# Designing a nanobody against an Arthrobacter substrate-binding protein

The target is a transporter substrate-binding domain-containing protein from Arthrobacter.

Target sequence, possibly a single domain: MSINERNDPLDFKTPSRELVKALAPTGVLRAVINLGNPVLAQGDAFLPTGITVMLAREMAAWMGLQVEFLCVEAARDAYTAMAEGRADVCFLADEPKRREHIAFTPPYVVLEGVYATAPLAPFEDATKVDRAGVTIAVRRGSAYDLYLTRTITEAQIVRAEAETDAYEQHELDVVAGVRQPLTAYASSSGSRILEPPFMRIQQSVGLPKSTADETVGVLADWLEHIKSTLPIRTELDRINAGG

Starting nanobody, numbered sequentially rather than by an antibody scheme: QVQLVESGGGPVEAGGSLRLSCAASGRTFGINAMAWFRQAPGKEREFLSVLRSGGYKASIADSVKGRFTMSRDPAKITVYLQMNGLKPEDTAVYYCAAVSGFPTGPYSGESVYDDWGQGTQVTVSS

Here is the predicted structure of the unmutated complex.
């Protein structure tokens, strides 16, 4: 890493007043944070932390605004908040269904969707899951729910509030999730992760669908700048290292 | 659906100190801010302090600045009001309040808050 790749968060061009009003019409940046993905957000509703919180704070600082957080338990609740105009910005995987109400930047990080199963289950690998009679637990409205809904042809998707609870409670064949928390679950439950990942999860900054393409483009340029700054880069490197 | 429970009130002599607690339970994921108010006999409810989600430092009303401080528990959704140098005019019922979602007005306005505790009595004797 060369010293010329370090950027100061404040070196990026100051946004116009028109752009700030477009991104935060109330005068405060209202960010919805999904605590249901522990890779991207940690802490509690009152004191959230993690990469998505850091990005929201940097965005508000760039715009010269205060930030306010709405913490939710699941991606579907963040989507709903955006669709209903209750938040200005979200941090969700870019999925086709979500584009009905959300305009997305390019991803700031890519996560993996994986399956877990019982140690003696007869799955050699992830490619053997989509078979008649196989049940897959997913968190309702998650990126992997949306992805599997459009890609699975034989297996049955079972949607629940918490995928691991449904997996255990109903003795389902596999459970889908984000690699890091699902790996922790597998270690504690005696389950095993199936390789390879079935999905790459394109975690992106989301704005209301009504946002002009030019405005989304400016935010995307800002996002590439802020990703190279030391605090943000450090957290992204931790996540990319399995973290 | 948020329940707020205040504790720590009671009688105290002038010049003394008390620490009030407010524990939140129920659907706490959407709590944007928690605040302290008080209502003295015959008076309107008075804003004292608010701590917002992600905030490092509470906002404190000028009337109690320097004597009262607000903080949170590091492990749970619980806020505290430390009251020092108590005076007889601090005698009031102290209320904890929470706003779920984004506020519709300034945090000092009581109409912003969706959920309220039952209140705890503080009585300061001279």
């Amino acid at each position: 890493m060369s010293i010329n790749e370090r950027n100061d968060p404040l070196d990026f061009k100051t946004p116009s007043r028109e752009l700030v009003k477009a991104l935060a019409p109330t005068g405060v940046l209202r960010a919805v944070i999904n605590l249901g993905n522990p890779v991207l957000a940690q802490g509690d509703a009152f004191l959230p932390t993690g990469i998505t919180v850091m990005l929201a704070r940097e965005m508000a600082a760039w715009m010269g605004l205060q930030v306010e957080f709405l913490c939710v338990e699941a991606a579907r609740d963040a989507y709903t908040a955006m669709a209903e105009g209750r938040a200005d910005v979200c941090f969700l995987a870019d999925e086709p269904k979500r584009r009905e109400h959300i305009a997305f930047t390019p991803p700031y990080v890519v996560l993996e969707g994986v399956y877990a199963t019982a140690p003696l289950a007869p799955f050699e690998d992830a490619t053997k899951v989509d078979r008649a009679g196989v049940t897959i637990a997913v968190r309702r409205g998650s990126a992997y729910d949306l992805y599997l809904t459009r890609t699975i042809t034989e297996a049955q998707i079972v949607r629940a509030e918490a995928e691991t609870d449904a997996y255990e409670q109903h003795e389902l064949d596999v459970v889908a999730g984000v690699r890091q928390p699902l790996t922790a679950y597998a270690s504690s439950s005696g389950s095993r992760i199936l390789e390879p990942p079935f999905m790459r999860i394109q975690q992106s900054v989301g704005l209301p669908k009504s946002t002009a393409d030019e405005t989304v483009g400016v935010l995307a340029d800002w996002l590439e700048h802020i990703k190279s700054t030391l605090p943000i880069r450090t957290e992204l490197d931790r996540i990319n290292a399995g973290g | 659906q948020v329940q707020l429970v205040e504790s720590g009130g009671g009688p105290v002599e002038a010049g003394g100190s008390l620490r009030l607690s407010c524990a939140a339970s129920g659907r706490t994921f959407g709590i944007n801010a928690m605040a302290w108010f008080r209502q003295a006999p015959g008076k309107e409810r008075e804003f004292l302090s608010v701590l917002r989600s992600g905030g490092y430092k509470a906002s404190i009303a000028d009337s109690v600045k320097g004597r009262f401080t607000m903080s949170r528990d590091p492990a749970k959704i619980t806020v505290y009001l430390q009251m020092n140098g108590l005076k007889p005019e601090d005698t009031a019922v102290y209320y904890c309040a929470a706003v779920s979602g984004f506020p519709t007005g300034p945090y000092s306005g009581e109409s912003v808050y969706d959920d309220w505790g039952q209140g705890t009595q503080v009585t300061v004797s001279s």

Every structure here is a prediction, and every verdict on binding is computed from those structures, not measured.

## CDR1 and CDR2

Problem: Does changing binder asparagine 32 to alanine and leucine 51 to aspartate give better predicted affinity than the baseline, the best design so far?

Solution: No, poorer predicted affinity, so the starting design remains the baseline. In CDR1, Asn32 hydrogen-bonds to the backbone of target Phe69, which alanine cannot do with its methyl side chain. In CDR2, Asp51 still meets target Phe46 but offers a charge where leucine offered a nonpolar surface. Binder Gly54 also loses its backbone bond to Phe46, and new contacts from binder Tyr56 to target Gln66 and Val67 evidently do not compensate. Either edit could be responsible.

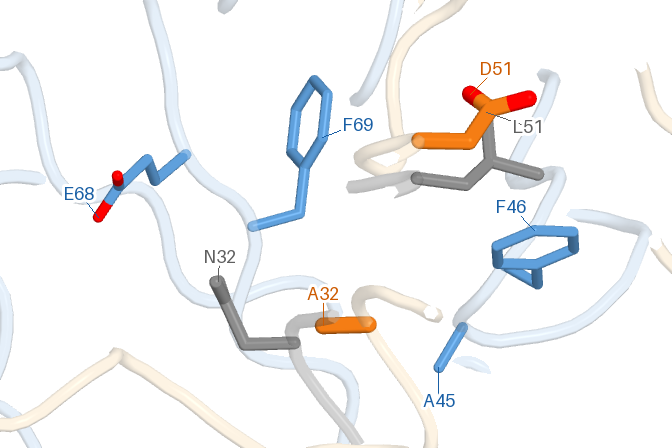
Asparagine 32 to alanine and leucine 51 to aspartate near target Phe46 and Phe69, with old side chains gray, new ones orange and target residues blue. Only one of the repeated predictions is pictured each time, with dashes for its possible hydrogen bonds; the text follows the consensus of the predictions, so the two can differ.

Problem: Is serine 53 to valine, in CDR2, likely to strengthen binding?

Solution: Yes, the prediction improves, and this mutant becomes the baseline. Ser53 touches target Phe46 and hydrogen-bonds to the backbone of Ala45. Valine gives up that bond but nestles against Phe46, Pro48 and Phe69, a nonpolar patch that plausibly prefers hydrocarbon to a hydroxyl. CDR1 gains too: Phe29 reaches target Ala45 and Cys71, and Gly30 forms a backbone bond with Cys71.

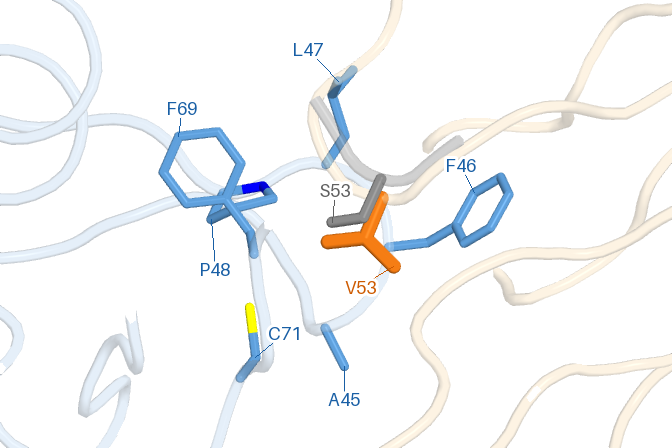
Serine 53 to valine among target Ala45, Phe46, Pro48 and Phe69.

Problem: Is the mutant with phenylalanine 29 to tyrosine, in CDR1, predicted to bind worse than the baseline?

Solution: No, it is equivalent, and Phe29 stays. Phenylalanine lies against target Leu35, Ala45, Cys71, Val72 and Glu73, and tyrosine keeps all but Cys71. The shared ring probably does the work, while the added hydroxyl finds no hydrogen-bond partner on the target.

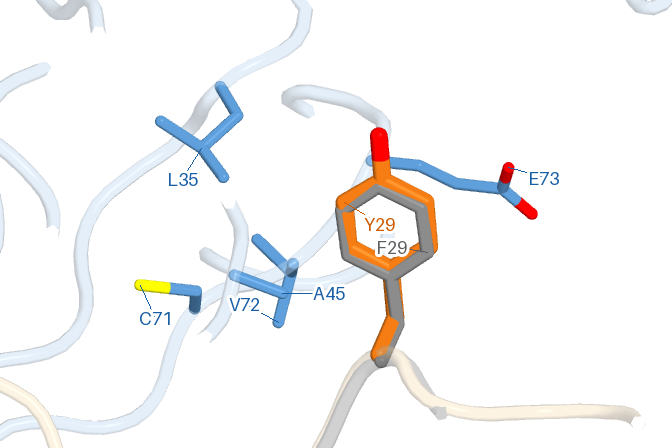
Phenylalanine 29 to tyrosine beside target Leu35, Ala45, Val72 and Glu73.

## The loops around target Glu73, Phe69 and Arg86

Problem: Is predicted binding gained or reduced with threonine 28 to phenylalanine and glycine 101 to aspartate?

Solution: Gained, and both edits join the baseline. In CDR1, Thr28 only grazes target Ala45, whereas the larger Phe28 rests on Glu73. In CDR3, Gly101 hardly reaches target Leu70, whereas Asp101 lies against Arg86 and pairs with its positive charge in a salt bridge.

The rest of CDR1 rearranges. Binder Arg27 gains a salt bridge to target Glu161, at the price of approaching the like-charged Arg76, and Ile31 packs against target Phe46. Phe29 lets go of Leu35, Ala45 and Cys71. With so much changing together, neither edit can take sole credit.

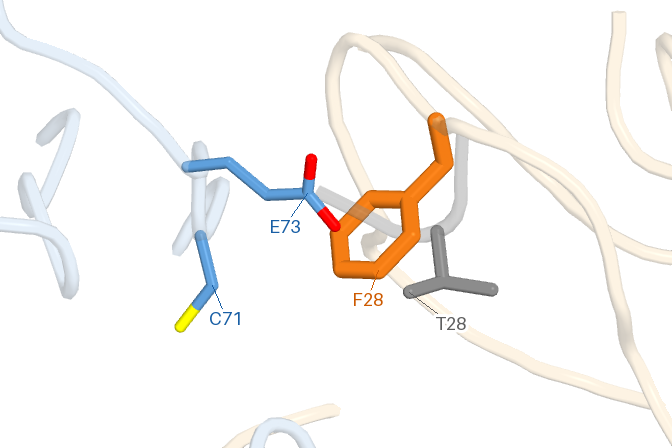
Threonine 28 to phenylalanine near target Cys71 and Glu73, with the old binder laid onto the new pose.

Problem: What is valine 53 to alanine likely to do to binding?

Solution: Likely nothing, so Val53 stays. Valine now touches target Ala45, Phe46, Pro48 and Phe69, and alanine keeps only Phe69. Binder Ile31 picks up Ala45, perhaps offsetting the loss. A small nonpolar side chain seems sufficient here, even without filling the patch.

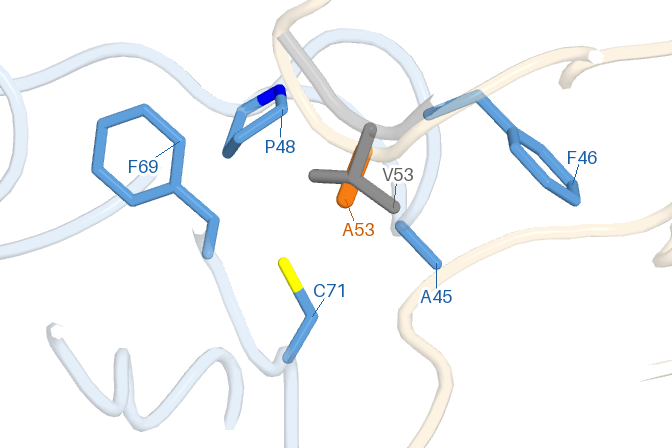
Valine 53 to alanine near target Ala45, Phe46, Pro48 and Phe69.

## CDR1 and CDR3

Problem: Does phenylalanine 29 to tyrosine, together with glycine 109 to aspartate, give better predicted affinity than the baseline?

Solution: No, poorer predicted affinity, and neither edit is kept. In this baseline, Phe29 only brushes target Val72 and Asp77. Tyr29 settles against Leu35, Ala45, Val72 and Glu73, and binder Gly30 regains its backbone bond to Cys71. In exchange, binder Phe28 leaves Glu73, and Arg27 moves away from both Glu161 and Arg76. Position 109, in CDR3, has no lasting target contact in either form, so the contacts do not reveal its part in the decline.

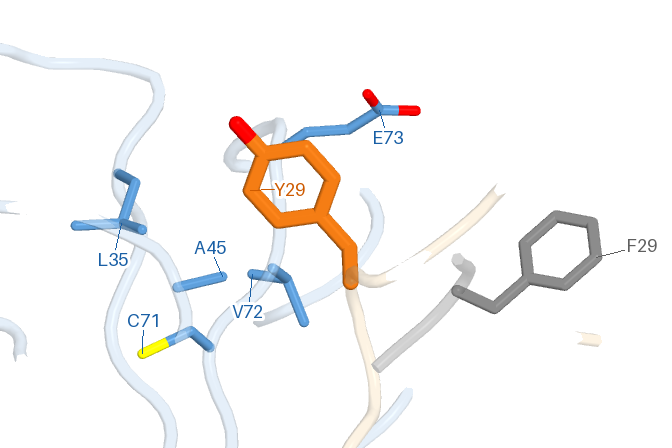
Phenylalanine 29 to tyrosine near target Leu35, Ala45, Val72 and Glu73, with the old binder laid onto the new pose.

Problem: Are phenylalanine 28 to isoleucine and phenylalanine 29 to tyrosine together likely to strengthen binding?

Solution: No, they are probably neutral, and the baseline stands. Ile28 touches target Ala45 instead of Glu73, and Tyr29 makes the same contacts as in the previous mutant. Binder Arg27 again leaves Glu161 and Arg76, and the backbone bond to target Cys71 passes from binder Ile31 to Gly30. CDR1 seems to have two comparably good arrangements, so losing the Glu161 bridge need not be costly in itself.

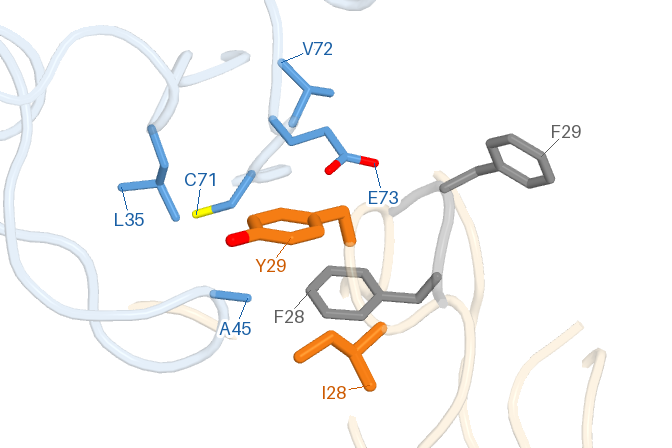
Phenylalanine 28 to isoleucine and phenylalanine 29 to tyrosine near target Leu35, Ala45 and Glu73, with the old binder laid onto the new pose.

Problem: Is the mutant with glycine 30 to tyrosine and aspartate 101 to tryptophan predicted to bind worse than the baseline?

Solution: Yes, far worse, and it is dropped. No reliable complex emerges, so only the old contacts offer clues. Binder Gly30 skims the target strand at Leu70, Cys71 and Val72, where a ring may not fit. Tryptophan adds bulk at 101 and cannot form the salt bridge to target Arg86. Either change might suffice.

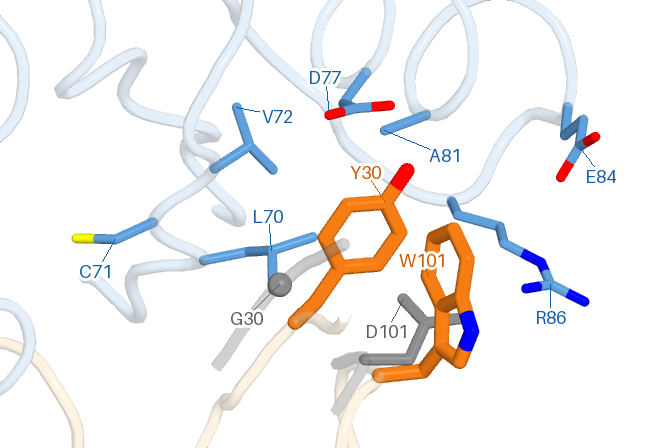
Glycine 30 to tyrosine and aspartate 101 to tryptophan near target Leu70, Cys71, Val72 and Arg86.

## Along CDR3

Problem: Is predicted binding gained or reduced with serine 111 to glycine?

Solution: Neither; it is essentially unchanged, and Ser111 stays. This CDR3 position makes no consistent contact with the target before or after, so removing its side chain presumably leaves the interface undisturbed.

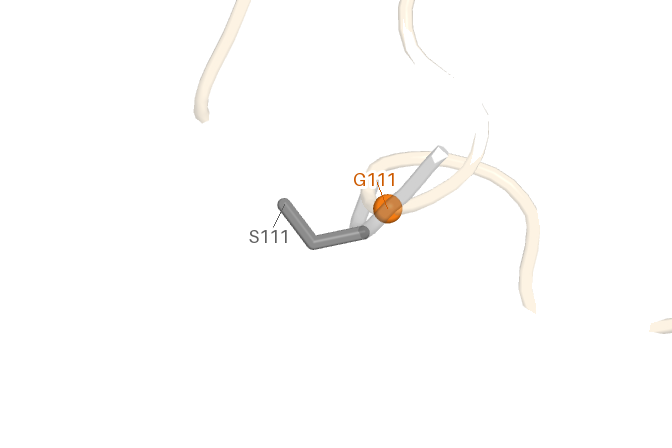
Serine 111 to glycine, with no target residue close enough to draw.

Problem: What are phenylalanine 102 to lysine and proline 103 to aspartate likely to do to binding?

Solution: Likely diminish it greatly, so both are discarded. Binder Phe102 spreads across target strand residues Arg30, Ala31, Glu68, Phe69 and Leu70, and loop residues Arg86 and Ala87. Pro103 rests on Glu68. The mutant has no dependable pose, but chemistry suggests trouble at both sites: lysine swaps a broad ring for a positive charge near two arginines, and aspartate puts a negative charge beside a glutamate.

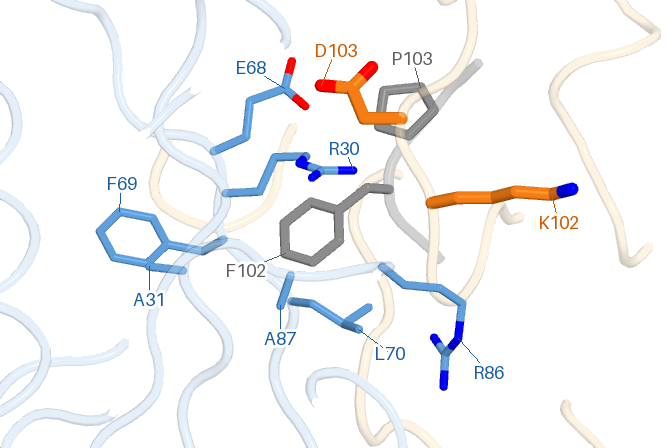
Phenylalanine 102 to lysine and proline 103 to aspartate near target Arg30, Glu68 and Arg86, with the mutant laid onto the baseline pose.

Problem: Does aspartate 101 to glycine, together with tyrosine 107 to histidine, give better predicted affinity than the baseline?

Solution: No, poorer predicted affinity, so Asp101 and Tyr107 remain. Glycine gives up the salt bridge to target Arg86 and merely grazes Leu70. Position 107 hardly touches target Glu68 with either ring. In CDR1, Phe28 leaves Glu73 and Arg27 leaves Glu161 and Arg76. The lost Arg86 bridge is a plausible cause, although this pair does not isolate it.

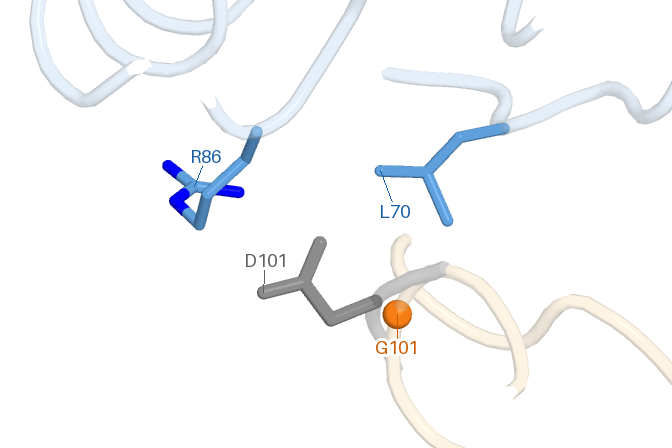
Aspartate 101 to glycine near target Leu70 and Arg86.

Problem: Is phenylalanine 102 to glutamine likely to strengthen binding?

Solution: No, it probably weakens it severely, and Phe102 stays. This single edit leaves the binder without a credible pose. Glutamine is uncharged, so repulsion is not needed to spoil this site. Losing the flat nonpolar ring between target Leu70, Arg30 and Arg86 appears to be enough.

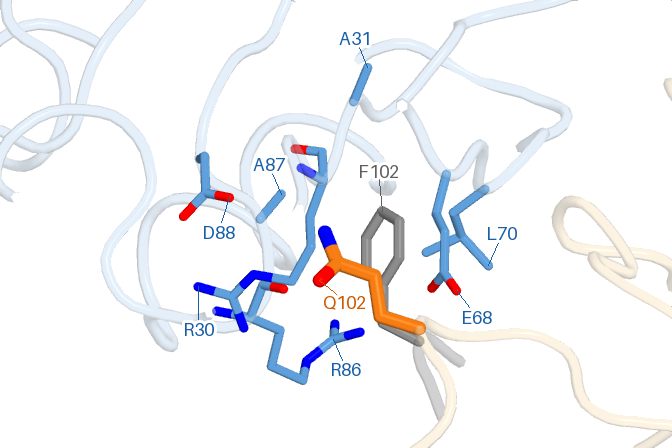
Phenylalanine 102 to glutamine near target Arg30, Leu70 and Arg86, with the mutant laid onto the baseline pose.

## Around target Phe46 and Leu70

Problem: Is the mutant with leucine 51 to isoleucine predicted to bind worse than the baseline?

Solution: Yes, it is worse, and Leu51 stays. Both side chains touch target Phe46, yet in the mutant binder Arg27 loses Glu161 and Phe28 loses Glu73. Isoleucine branches closer to the backbone and might shift how the binder sits. Similar losses were tolerated earlier, however, so the contacts do not fully explain the result.

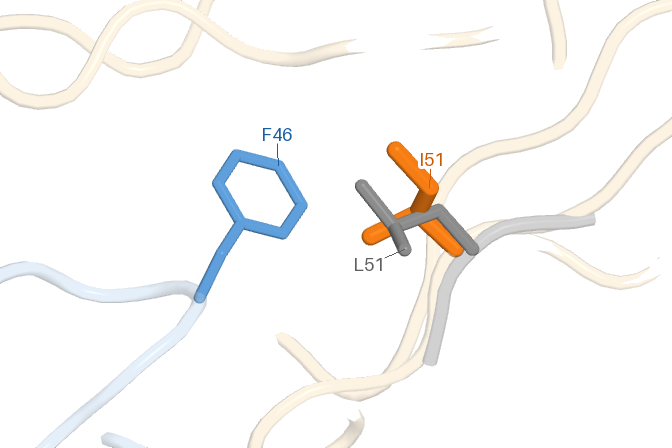
Leucine 51 to isoleucine against target Phe46.

Problem: Is predicted binding gained or reduced with phenylalanine 102 to arginine?

Solution: Reduced, sharply, and the edit is rejected. Arginine has a flat tip and could in principle pair with target Glu68, but no convincing complex forms. Like lysine and glutamine, it probably cannot reproduce the ring's nonpolar packing, and target Arg30 and Arg86 may repel it as well.

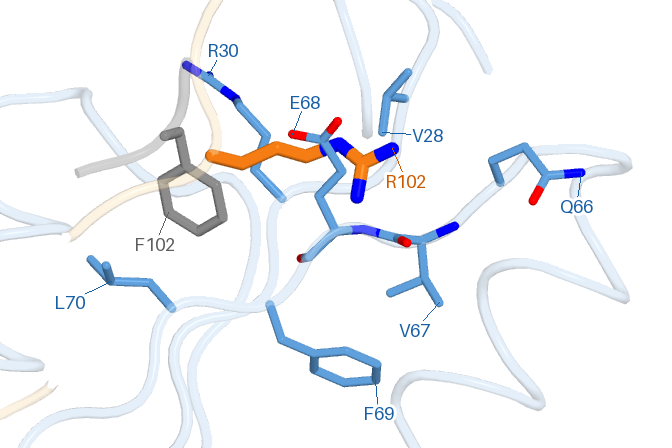
Phenylalanine 102 to arginine near target Arg30, Glu68 and Leu70, with the mutant laid onto the baseline pose.

Problem: What are glycine 55 to glutamate and phenylalanine 102 to valine likely to do to binding?

Solution: Likely diminish it drastically, so the baseline holds. The prediction cannot place this mutant with confidence. Valine is nonpolar but probably too small to span the surface that Phe102 covers. In CDR2, Gly55 just brushes target Phe46, and glutamate there adds charge and restricts the backbone. The pairing leaves each edit's share uncertain.

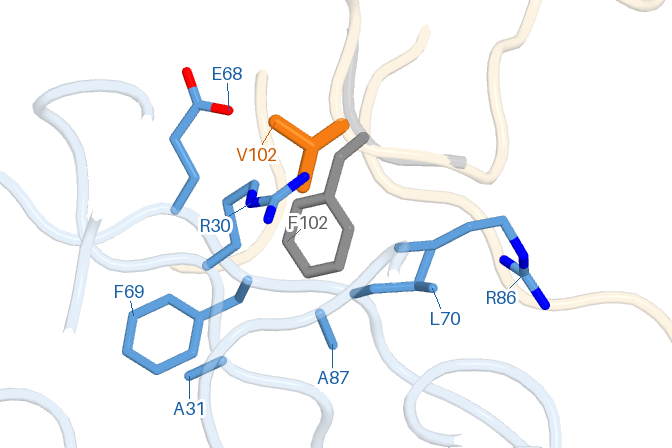
Phenylalanine 102 to valine near target Arg30, Leu70 and Arg86, with the mutant laid onto the baseline pose.

## The target loop from Asp44 to Pro48

Problem: Does valine 53 to aspartate give better predicted affinity than the baseline?

Solution: No, far poorer predicted affinity, and Val53 stays. The mutant finds no trustworthy pose. Aspartate is close to valine in size, but would have to shed water to sit among target Ala45, Phe46, Pro48 and Phe69. This fits the whole series: valine and alanine fare best, polar serine less well, and a negative charge worst.

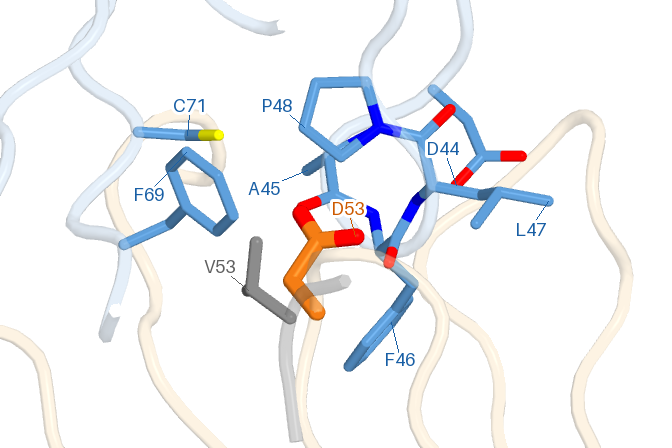
Valine 53 to aspartate among target Ala45, Phe46, Pro48 and Phe69, with the mutant laid onto the baseline pose.

Problem: Are arginine 27 to histidine and glycine 54 to tryptophan together likely to strengthen binding?

Solution: No, they probably weaken it greatly, and neither is adopted. No well-defined complex is predicted. Binder Arg27 bridges to target Glu73 and Glu161, a role that the shorter, mostly neutral histidine would struggle to fill. Gly54 lies close enough for its backbone to hydrogen-bond with target Phe46 and Arg57, and tryptophan may pry that contact apart. The two effects cannot be separated.

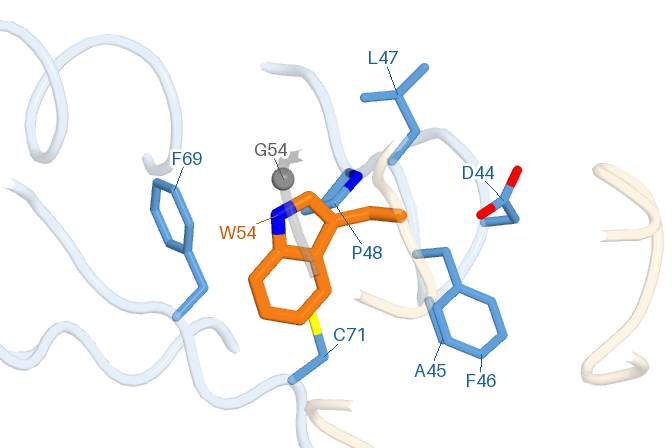
Glycine 54 to tryptophan near target Ala45, Phe46 and Leu47, with the mutant laid onto the baseline pose.

## What the target wants

The best design carries serine 53 to valine, threonine 28 to phenylalanine and glycine 101 to aspartate. It is predicted to bind far better than the starting nanobody, with a confidently modelled interface.

Its sequence is: QVQLVESGGGPVEAGGSLRLSCAASGRFFGINAMAWFRQAPGKEREFLSVLRVGGYKASIADSVKGRFTMSRDPAKITVYLQMNGLKPEDTAVYYCAAVSDFPTGPYSGESVYDDWGQGTQVTVSS

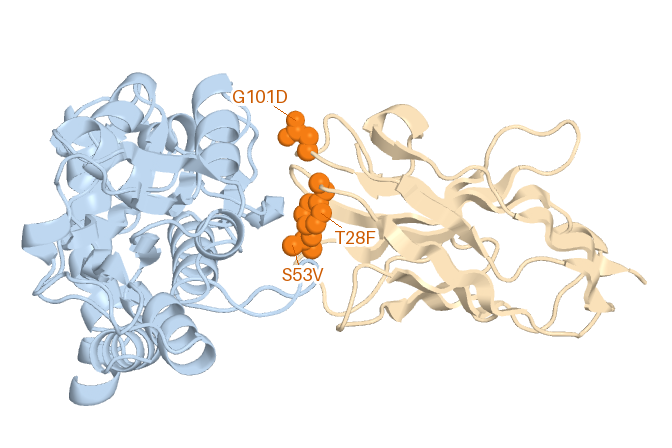
The whole final complex, with the target pale blue, the binder pale orange and side chains that differ from the start as orange spheres.

The predictions favor two anchors. One is a nonpolar cradle for target Phe46, formed by binder Ile31, Met34, Leu51 and Val53 with framework residues Arg72, Ile77 and Val79. Position 53 suits a small nonpolar side chain, and position 51 prefers leucine to isoleucine. The other anchor is binder Phe102, spread between the target's strands and Arg86. Every mutant lacking that ring fares far worse, though no other aromatic is tried.

Around these anchors, the favored design pairs opposite charges: binder Asp101 with target Arg86, binder Arg27 with target Glu73 and Glu161, and binder Arg72 with target Asp44. It also keeps hydrogen bonds to the target backbone from binder Ile31, Asn32 and Gly54. Binder positions 28, 29 and 111 allow some latitude.

The predictions argue most clearly against a negative charge at binder position 53 and polar or charged replacements for Phe102. Bulky rings in place of binder Gly30 or Gly54 also look risky, although that evidence comes only from paired edits.